# Editing an antibody Fv against a Streptomyces ligase-family protein

The target is an ATP-dependent DNA ligase family profile domain-containing protein from Streptomyces, possibly a single domain of it. All structures and changes in binding described here are computed, and none is measured.

Target sequence: MSHETPRSLEKDGFRAQLARYADGRVQLRSRKGTDMTPSFPGIRDAALGHLPDDTTFLDGELVVWEAGRLAFERLQQRLARRGASATAGAQTWPAHLVTGVRAGS

Starting Fv: VH: QVQLQESGPGLVKPSETLSVTCTVSGGSISSGRYFWGWIRQPPGKGLEWIGSILYSGSTVYNPSLKSRVTISVDTSKNQFSLKLSSVTAADTAVYYCARIGIEFDFDDGGGIFFYFDHWGQGTLVTVSS VL: DIQMTQSPSTLSASVGDSVTITCRASQSVSSELAWYQQKPGKAPKLLIYKASSLQSGVPSRFSGSGSGTEFTLTISSLQPDDFATYYCQQDDDLPLTFGQGTKLEIK

The predicted pose of the binder on its target:
Amino acid sequence: MSHETPRSLEKDGFRAQLARYADGRVQLRSRKGTDMTPSFPGIRDAALGHLPDDTTFLDGELVVWEAGRLAFERLQQRLARRGASATAGAQTWPAHLVTGVRAGS
Amino acid sequence: QVQLQESGPGLVKPSETLSVTCTVSGGSISSGRYFWGWIRQPPGKGLEWIGSILYSGSTVYNPSLKSRVTISVDTSKNQFSLKLSSVTAADTAVYYCARIGIEFDFDDGGGIFFYFDHWGQGTLVTVSS
Amino acid sequence: DIQMTQSPSTLSASVGDSVTITCRASQSVSSELAWYQQKPGKAPKLLIYKASSLQSGVPSRFSGSGSGTEFTLTISSLQPDDFATYYCQQDDDLPLTFGQGTKLEIK
């Protein structure tokens, strides 16, 4: 059974820069410096649990998967959310930060 | 197509410091997209992760070696280096440098995947009188 | 430290065979497992990451499966190029640790 769909190659994942500072602050910023952290409420605990202390900066592409493909429209919807809406978005459309171009691009 | 090349003395005396440098070409350490790591393999044995570094100088070390290991980066030369102090015969190994790719699934269980996606050819360092 | 134990230590097979190599973790690593191939005198090469995702350029006869504590690498229709040593590696917790290796030999 194959339900893995071909990945749609989108150049348009948001370029993002992640920092975990030694004091425990975590920040996710766009290329222009816009703080996107409020749209991704789980990122602090995940970064503190998995990244080295004082990780400054890790650059990558912010992406969302839907039905086995990259879903830029859902990422845009995630970026528009804050608070409880952002928490709900995280459960429905989990986001990822990835390095480089993925296999199948 | 990133390429990694280890260099350094192949023979080190006991109690001295082992030093290996990795030169990166076809890609840039300063891009900030990857960690850069050291792995060793004693002859006929398995692989041991030593530690990793980000272009900023941020490091993480294997606790078993942390008291003796220093990893550093020189982004202007596109190089990163390993120093291991107070060596014994047990430190004889092939030393590999590698690029570390990541995928951070911070919303989906919170895991981060570290994988060594490109390796240097390795250099044997022998600790002997 | 999470210990990774591979079985078998050595496996003999012929070109055209299908083989399975097992990796067992001392505690759950969820899907945080990679597989590497190493030929004598050469550096390891990444085959599989995230337990089942095939690295770019790796033939589709390689596949990975499993989660939690037990993982498998399957090589279908063995080719001469596939006789090598295979290592699993967990990345769920630091330090990053490797299995002891499985040597796949020509029969």

Residues are numbered sequentially along each chain, without an antibody numbering scheme. The starting design sits on the target almost entirely through its heavy chain. CDR-H1 lies against target D59 and T99, while CDR-H2 follows the stretch from target P52 to F57. The long CDR-H3 forms backbone hydrogen bonds with target L97 and T99, sets two phenylalanines among nonpolar side chains, and makes salt bridges with target R78 and R102. Light-chain Y49 also rests on target R102. Each step modifies the working design, the best so far, and is compared with it.

Step 1. If heavy-chain R33N is introduced, binding is predicted to weaken greatly. The arginine in CDR-H1 packs against target D59, although it also lies near the like charge of target R15. Asparagine removes that charge and shortens the side chain, and the variant cannot be placed confidently on the target. Arginine's reach toward the aspartate may be worth more than any repulsion costs. The edit is discarded.

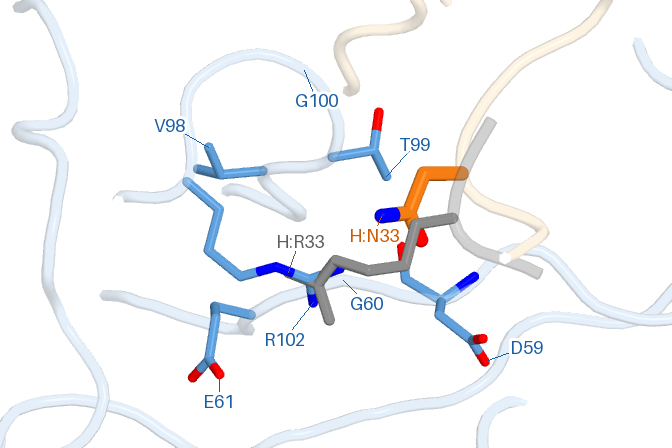
Heavy-chain R33N near target D59, T99 and R102, with the old side chain gray, the new one orange and target residues blue. In every panel, a dashed line is a polar contact in that particular model; the discussion ignores those that don't recur across predictions.

Step 2. For the variant with heavy-chain E103Q and I112V, predicted binding deteriorates sharply. In CDR-H3, E103 lies against target V98 and forms a salt bridge with target R102, while I112 rests on target H50. Glutamine gives up the charge, and valine is one carbon smaller than isoleucine. No reliable pose emerges, and the loss cannot be assigned to either edit alone. Neither is kept.

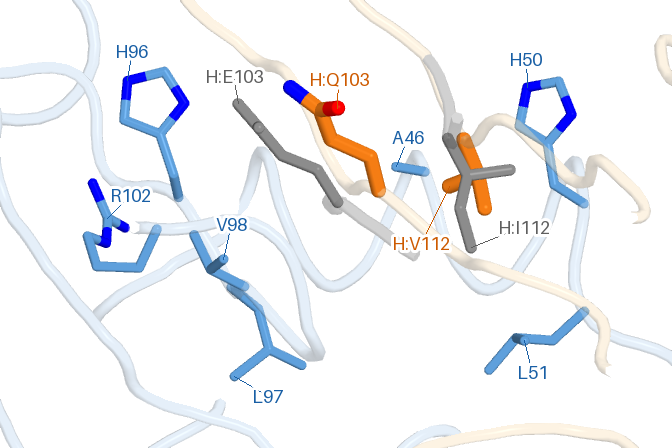
Heavy-chain E103Q and I112V with target H50, V98 and R102.

Step 3. The binder bearing heavy-chain G110W is expected to engage the target less tightly than the working design does. This CDR-H3 glycine only grazes target H50. Tryptophan offers a large surface but finds no stable partner, and a new contact between heavy-chain R33 and target T99 does not compensate. The ring may be too bulky for this part of the loop, and the edit is dropped.

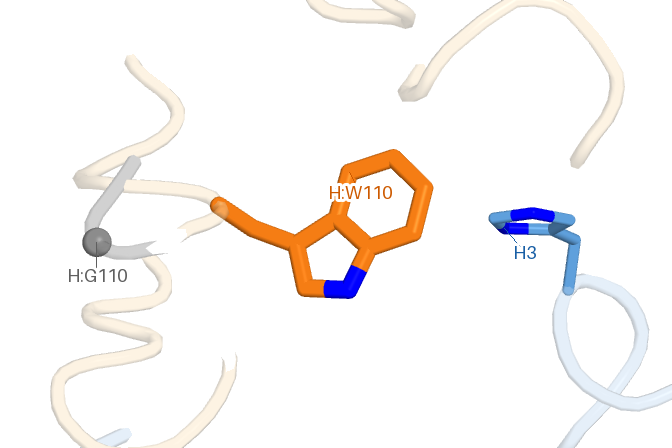
Heavy-chain G110W and target histidine H3, with the old binder laid onto the new pose.

Step 4. Here heavy-chain G110V keeps predicted binding about steady. Where glycine brushes target H50, valine packs against target A46 on the same helix. A modest nonpolar side chain seems to fit where tryptophan does not, but the contact brings no clear benefit. The working design retains glycine.

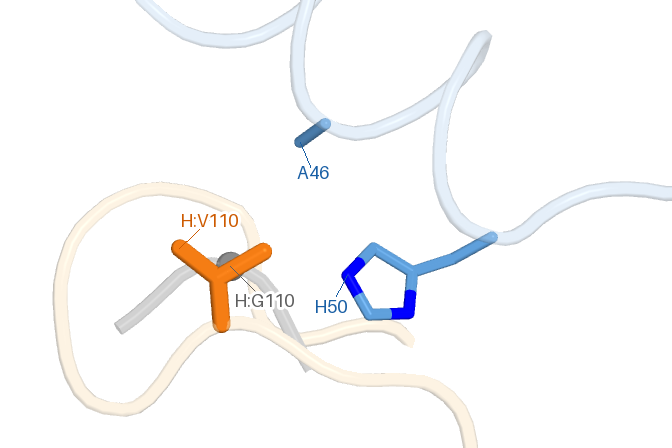
Heavy-chain G110V with target A46 and H50.

Step 5. With heavy-chain I112Y, the modelled hold on the target loosens markedly. Isoleucine sits against target H50, whereas the tyrosine variant has no dependable pose. Tyrosine is longer and ends in a polar hydroxyl, so it may fit poorly beside the helix. Together with step 2, this hints at a narrow size preference, though only tyrosine is tested alone. Isoleucine stays.

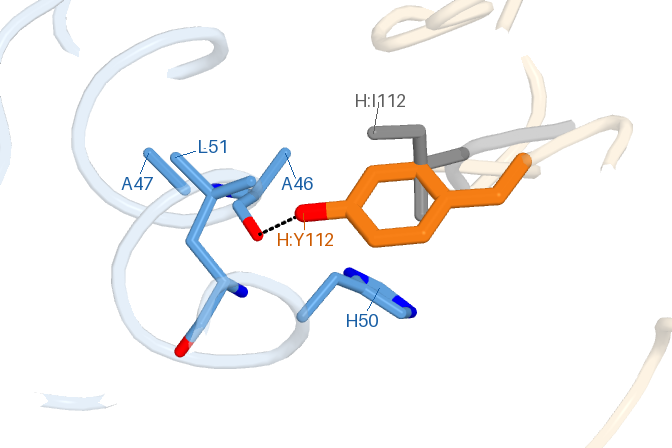
Heavy-chain I112Y with target A46, A47, H50 and L51.

Step 6. If heavy-chain F106I is introduced, binding is predicted to improve. The CDR-H3 phenylalanine packs among target F40, I43, L62, A95 and H96. Isoleucine gives up L62 and H96, keeps the other three, and forms backbone hydrogen bonds with I43 and A95. Its neighbors adjust: heavy-chain F104 gains target L51, and heavy-chain E103 gains target H96. Heavy-chain D105 loses its hydrogen bond to that histidine, and heavy-chain D107 and D108 leave target P94. The smaller side chain plausibly lets the backbone settle closer while still covering the nonpolar patch. F106I enters the working design.

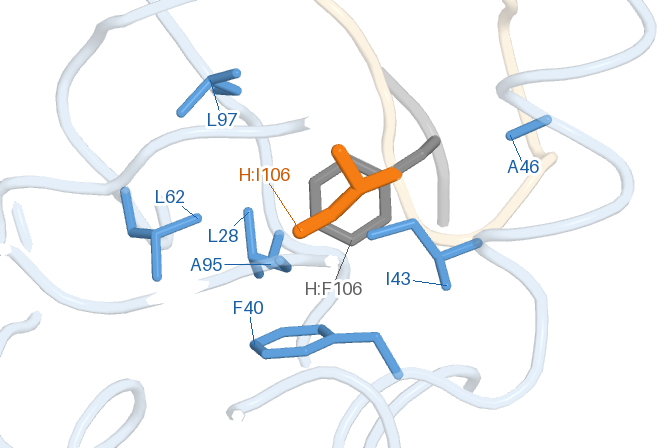
Heavy-chain F106I among target F40, I43, L62 and A95.

Step 7. For the variant with heavy-chain S31N and L54F, predicted binding improves. Position 31 in CDR-H1 makes only glancing contact with target D59, as either serine or asparagine. In CDR-H2, leucine now just skims target T55, F57 and L58, whereas phenylalanine packs against all three and T56. Heavy-chain Y55 also gains contact with target T56, and heavy-chain S56 hydrogen-bonds to the backbone of target D54. A broad ring covering this stretch is the likelier source of the gain, but the edits are not tested separately. Both are carried forward.

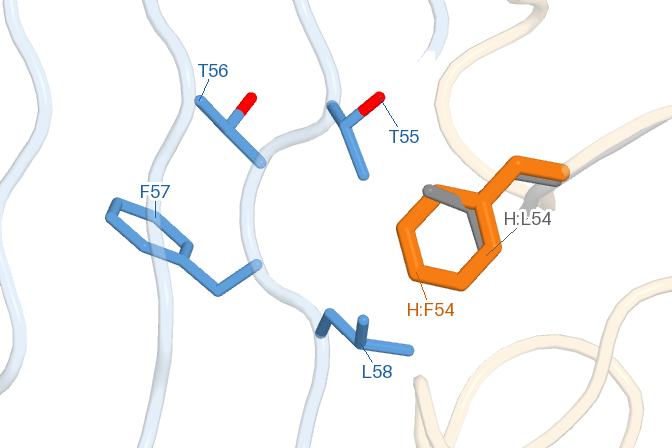
Heavy-chain L54F against target T55, T56, F57 and L58.

Step 8. The binder bearing heavy-chain R33T and Y55V is predicted to engage the target less tightly than the working design does. Threonine trades arginine's contact with target D59 for packing and a backbone hydrogen bond at target T99. Valine makes no lasting contact, forfeiting tyrosine's packing on target T56 and its hydrogen bond to the backbone of target F57. Heavy-chain F54 loses F57 as well. Added contacts around target T99 and G100 apparently fail to repay these losses, though each edit's share is unknown. Both are set aside.

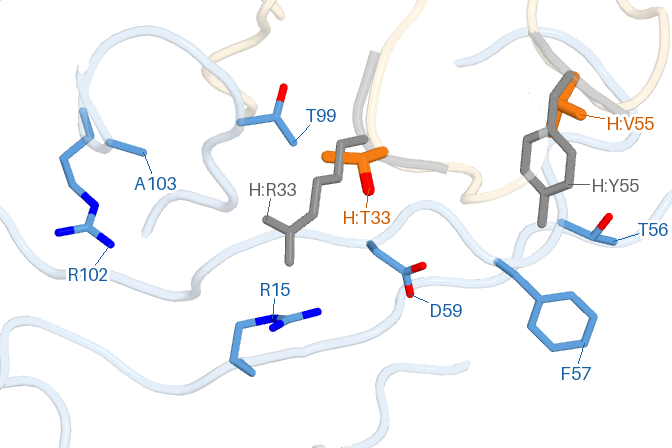
Heavy-chain R33T and Y55V with target R15, T56, F57, D59 and T99.

Step 9. Here heavy-chain D108G and G111A together lower predicted binding. D108 in CDR-H3 lies along target G42, D45 and A46, despite sharing the negative charge of D45. Glycine removes this repulsion along with most of the packing. Position 111 only brushes target H50 before and after, although heavy-chain G110 gains a backbone hydrogen bond to it. Lost packing or altered loop flexibility could explain the decline. Neither edit is retained.

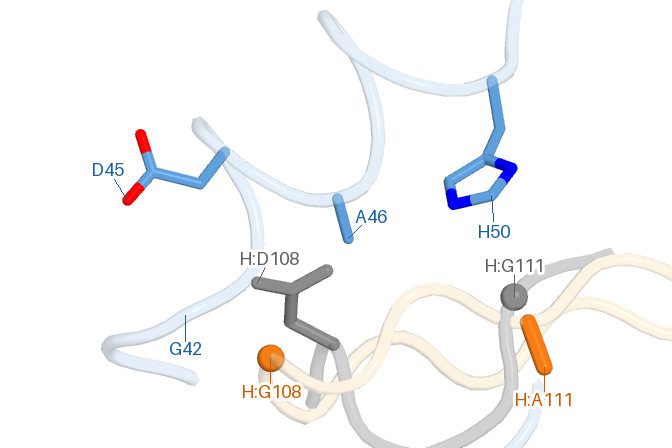
Heavy-chain D108G and G111A with target G42, D45, A46 and H50.

Step 10. With heavy-chain F54L and S56Y, the computed hold on the target loosens greatly. The restored leucine keeps none of phenylalanine's contacts with target T55 through L58. The new tyrosine packs on target T56 but lacks serine's hydrogen bond to the backbone of target D54. Heavy-chain Y55 and S58 lose their hydrogen bonds too, suggesting that CDR-H2 is unseated as a whole. This agrees with a preference for phenylalanine at 54, although the bulk added at 56 may contribute. The pair is discarded.

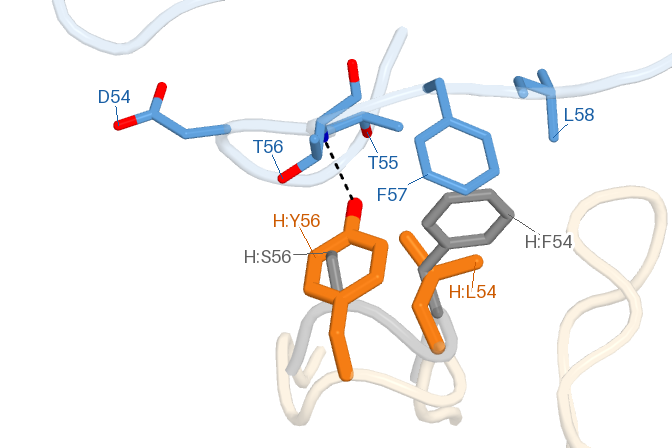
Heavy-chain F54L and S56Y along target D54 through L58.

Step 11. If heavy-chain R33L and F35M are introduced, binding is expected to weaken severely. Leucine removes the positive charge beside target D59, and flexible methionine replaces a ring resting on target P52. Aromatic rings often pack well on proline, so both edits could be costly, but the variant's pose is too uncertain to show how. R33 and F35 remain.

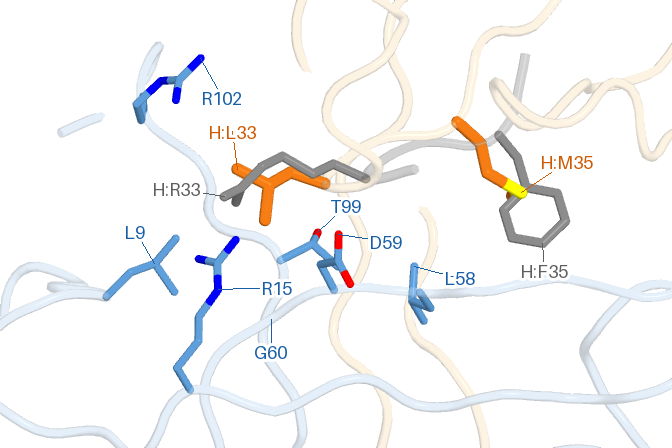
Heavy-chain R33L and F35M with target R15, L58, D59 and T99.

Step 12. For the heavy-chain F104N variant, predicted binding deteriorates steeply. This CDR-H3 phenylalanine nestles among target L18, A46, A47, H50 and L51, while its backbone hydrogen-bonds to target L97. The asparagine variant yields no trustworthy pose. A small polar amide probably leaves this largely nonpolar pocket underfilled and is costly to withdraw from water. The edit is dropped.

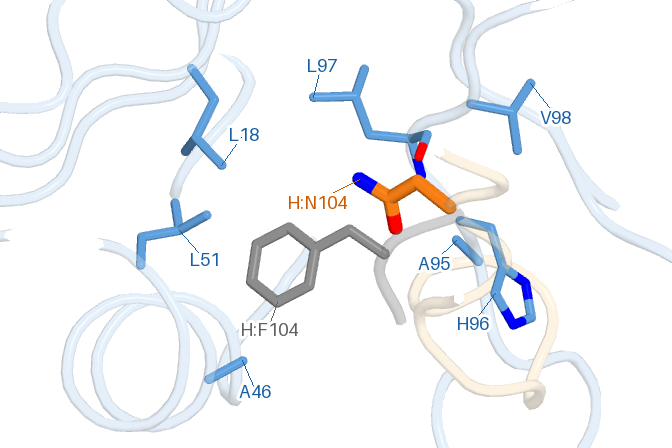
Heavy-chain F104N with target L18, A46, L51 and L97, the variant laid onto the earlier design's pose.

Step 13. The binder bearing heavy-chain Y34W and F104H is predicted to engage the target far less tightly than the working design does. Tryptophan enlarges a CDR-H1 ring that packs on target T99, and histidine offers a smaller, more polar ring to the pocket around target L18. The complex cannot be modelled with confidence. A poor match at 104 would agree with step 12, but Y34W may share responsibility. Neither is kept.

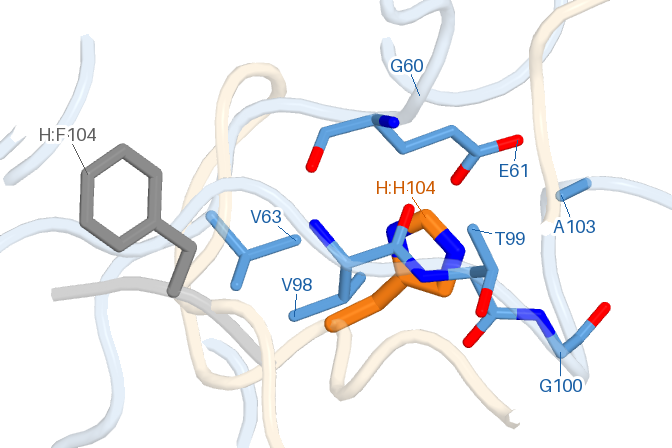
Heavy-chain F104H with target V98, T99 and G100, the variant laid onto the earlier design's pose.

Step 14. Here heavy-chain D107E lowers predicted binding by a wide margin. The CDR-H3 aspartate forms a salt bridge with target R78, packs on target A90 and hydrogen-bonds to the backbone of target A95. Glutamate preserves all three interactions and adds others with target G42, I43 and P94, so its own contacts do not explain the result. Its extra methylene may displace the loop: heavy-chain E103, F104 and I106 lose target H96, H50 and F40, respectively, although some contacts form elsewhere. Aspartate stays.

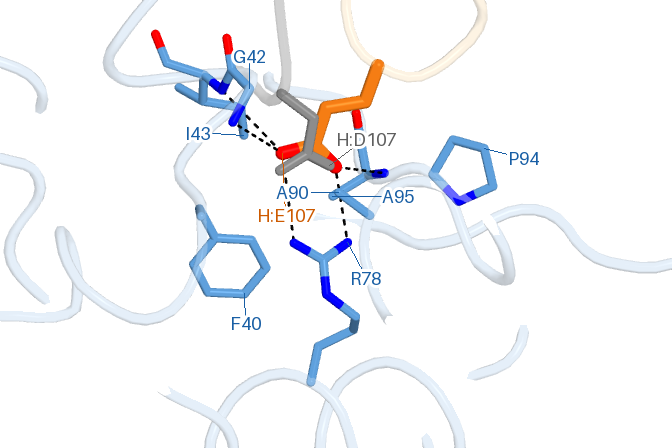
Heavy-chain D107E with target G42, I43, R78, A90 and A95.

Step 15. With heavy-chain F104V, the predicted hold on the target loosens drastically. Valine preserves the backbone hydrogen bond to target L97 and packs against that residue, but misses the pocket lined by target L18, A46, A47, H50 and L51. Farther away, heavy-chain Y55 loses target T56 and F57, while heavy-chain R33 gains target T99. Taken with asparagine and histidine, valine suggests that the pocket needs both size and nonpolar character. The edit is discarded.

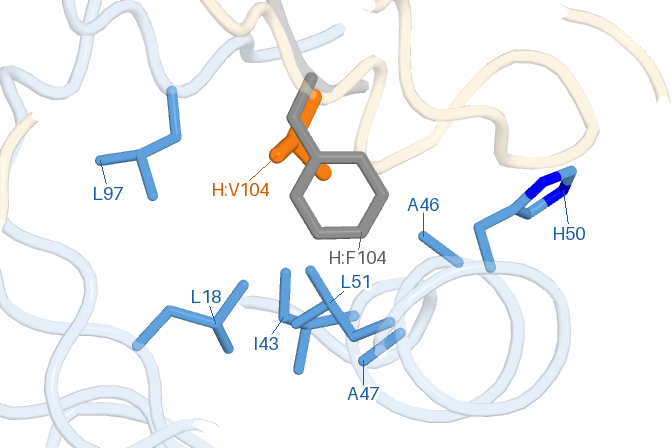
Heavy-chain F104V with target L18, A46, A47, H50, L51 and L97.

Step 16. If heavy-chain G101P is introduced, binding is predicted to weaken greatly. This CDR-H3 glycine scarcely meets target T99, but adjacent heavy-chain I102 forms backbone hydrogen bonds with it. Proline restricts backbone angles and could disturb that pairing, though no credible pose is available to confirm this. Glycine is retained.

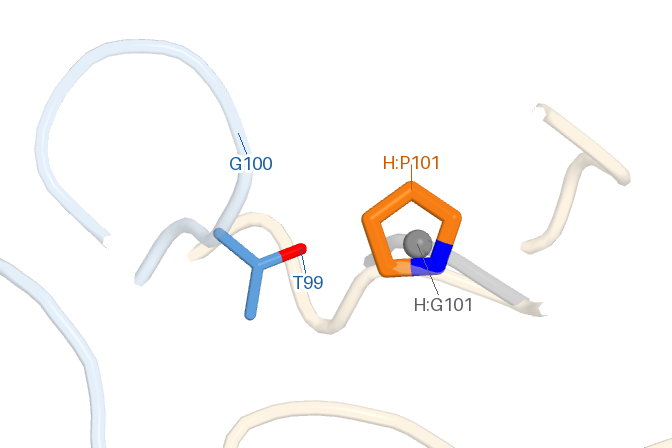
Heavy-chain G101P with target T99 and G100, the variant laid onto the earlier design's pose.

The best design overall comes from step 7 and carries heavy-chain S31N, L54F and F106I. It is predicted to bind far better than the starting design, with moderate confidence in the modelled interface.

Final Fv: VH: QVQLQESGPGLVKPSETLSVTCTVSGGSISNGRYFWGWIRQPPGKGLEWIGSIFYSGSTVYNPSLKSRVTISVDTSKNQFSLKLSSVTAADTAVYYCARIGIEFDIDDGGGIFFYFDHWGQGTLVTVSS VL: DIQMTQSPSTLSASVGDSVTITCRASQSVSSELAWYQQKPGKAPKLLIYKASSLQSGVPSRFSGSGSGTEFTLTISSLQPDDFATYYCQQDDDLPLTFGQGTKLEIK

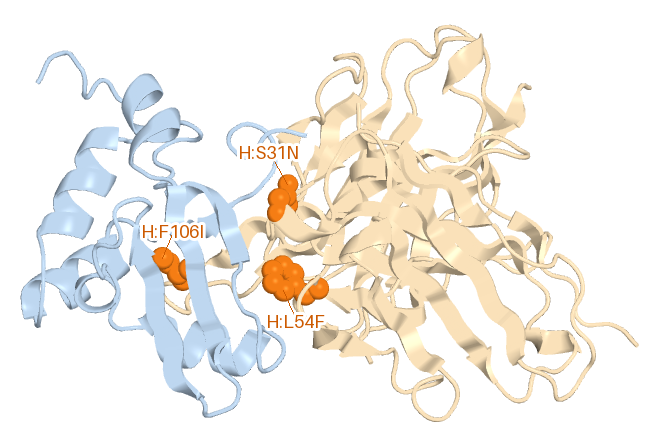
The whole final complex, with the target pale blue, the binder pale orange and side chains that differ from the start shown as orange spheres.

For this target, the predictions favor a CDR-H3 that pairs with the backbone at target L97 and T99 and fits the neighboring nonpolar surface closely. Heavy-chain 104 does best with a large nonpolar ring in the pocket around target L18 and L51. Heavy-chain 106 prefers compact isoleucine beside target F40, I43 and A95, and heavy-chain 107 prefers the short acid aspartate facing target R78. Isoleucine at heavy-chain 112 suits target H50.

In the other loops, the predictions favor arginine at heavy-chain 33 beside target D59. With less certainty, because the evidence comes from paired edits, they favor aromatic rings at heavy-chain 54 and 55 along target T55 through L58, followed by a small hydrogen-bonding residue at 56. On the heavy chain, they argue against smaller or polar residues at 104, a longer acid at 107, bulky rings at 110 or 112, and proline at 101. Removing a nearby like charge or adding contacts does not by itself improve predicted binding.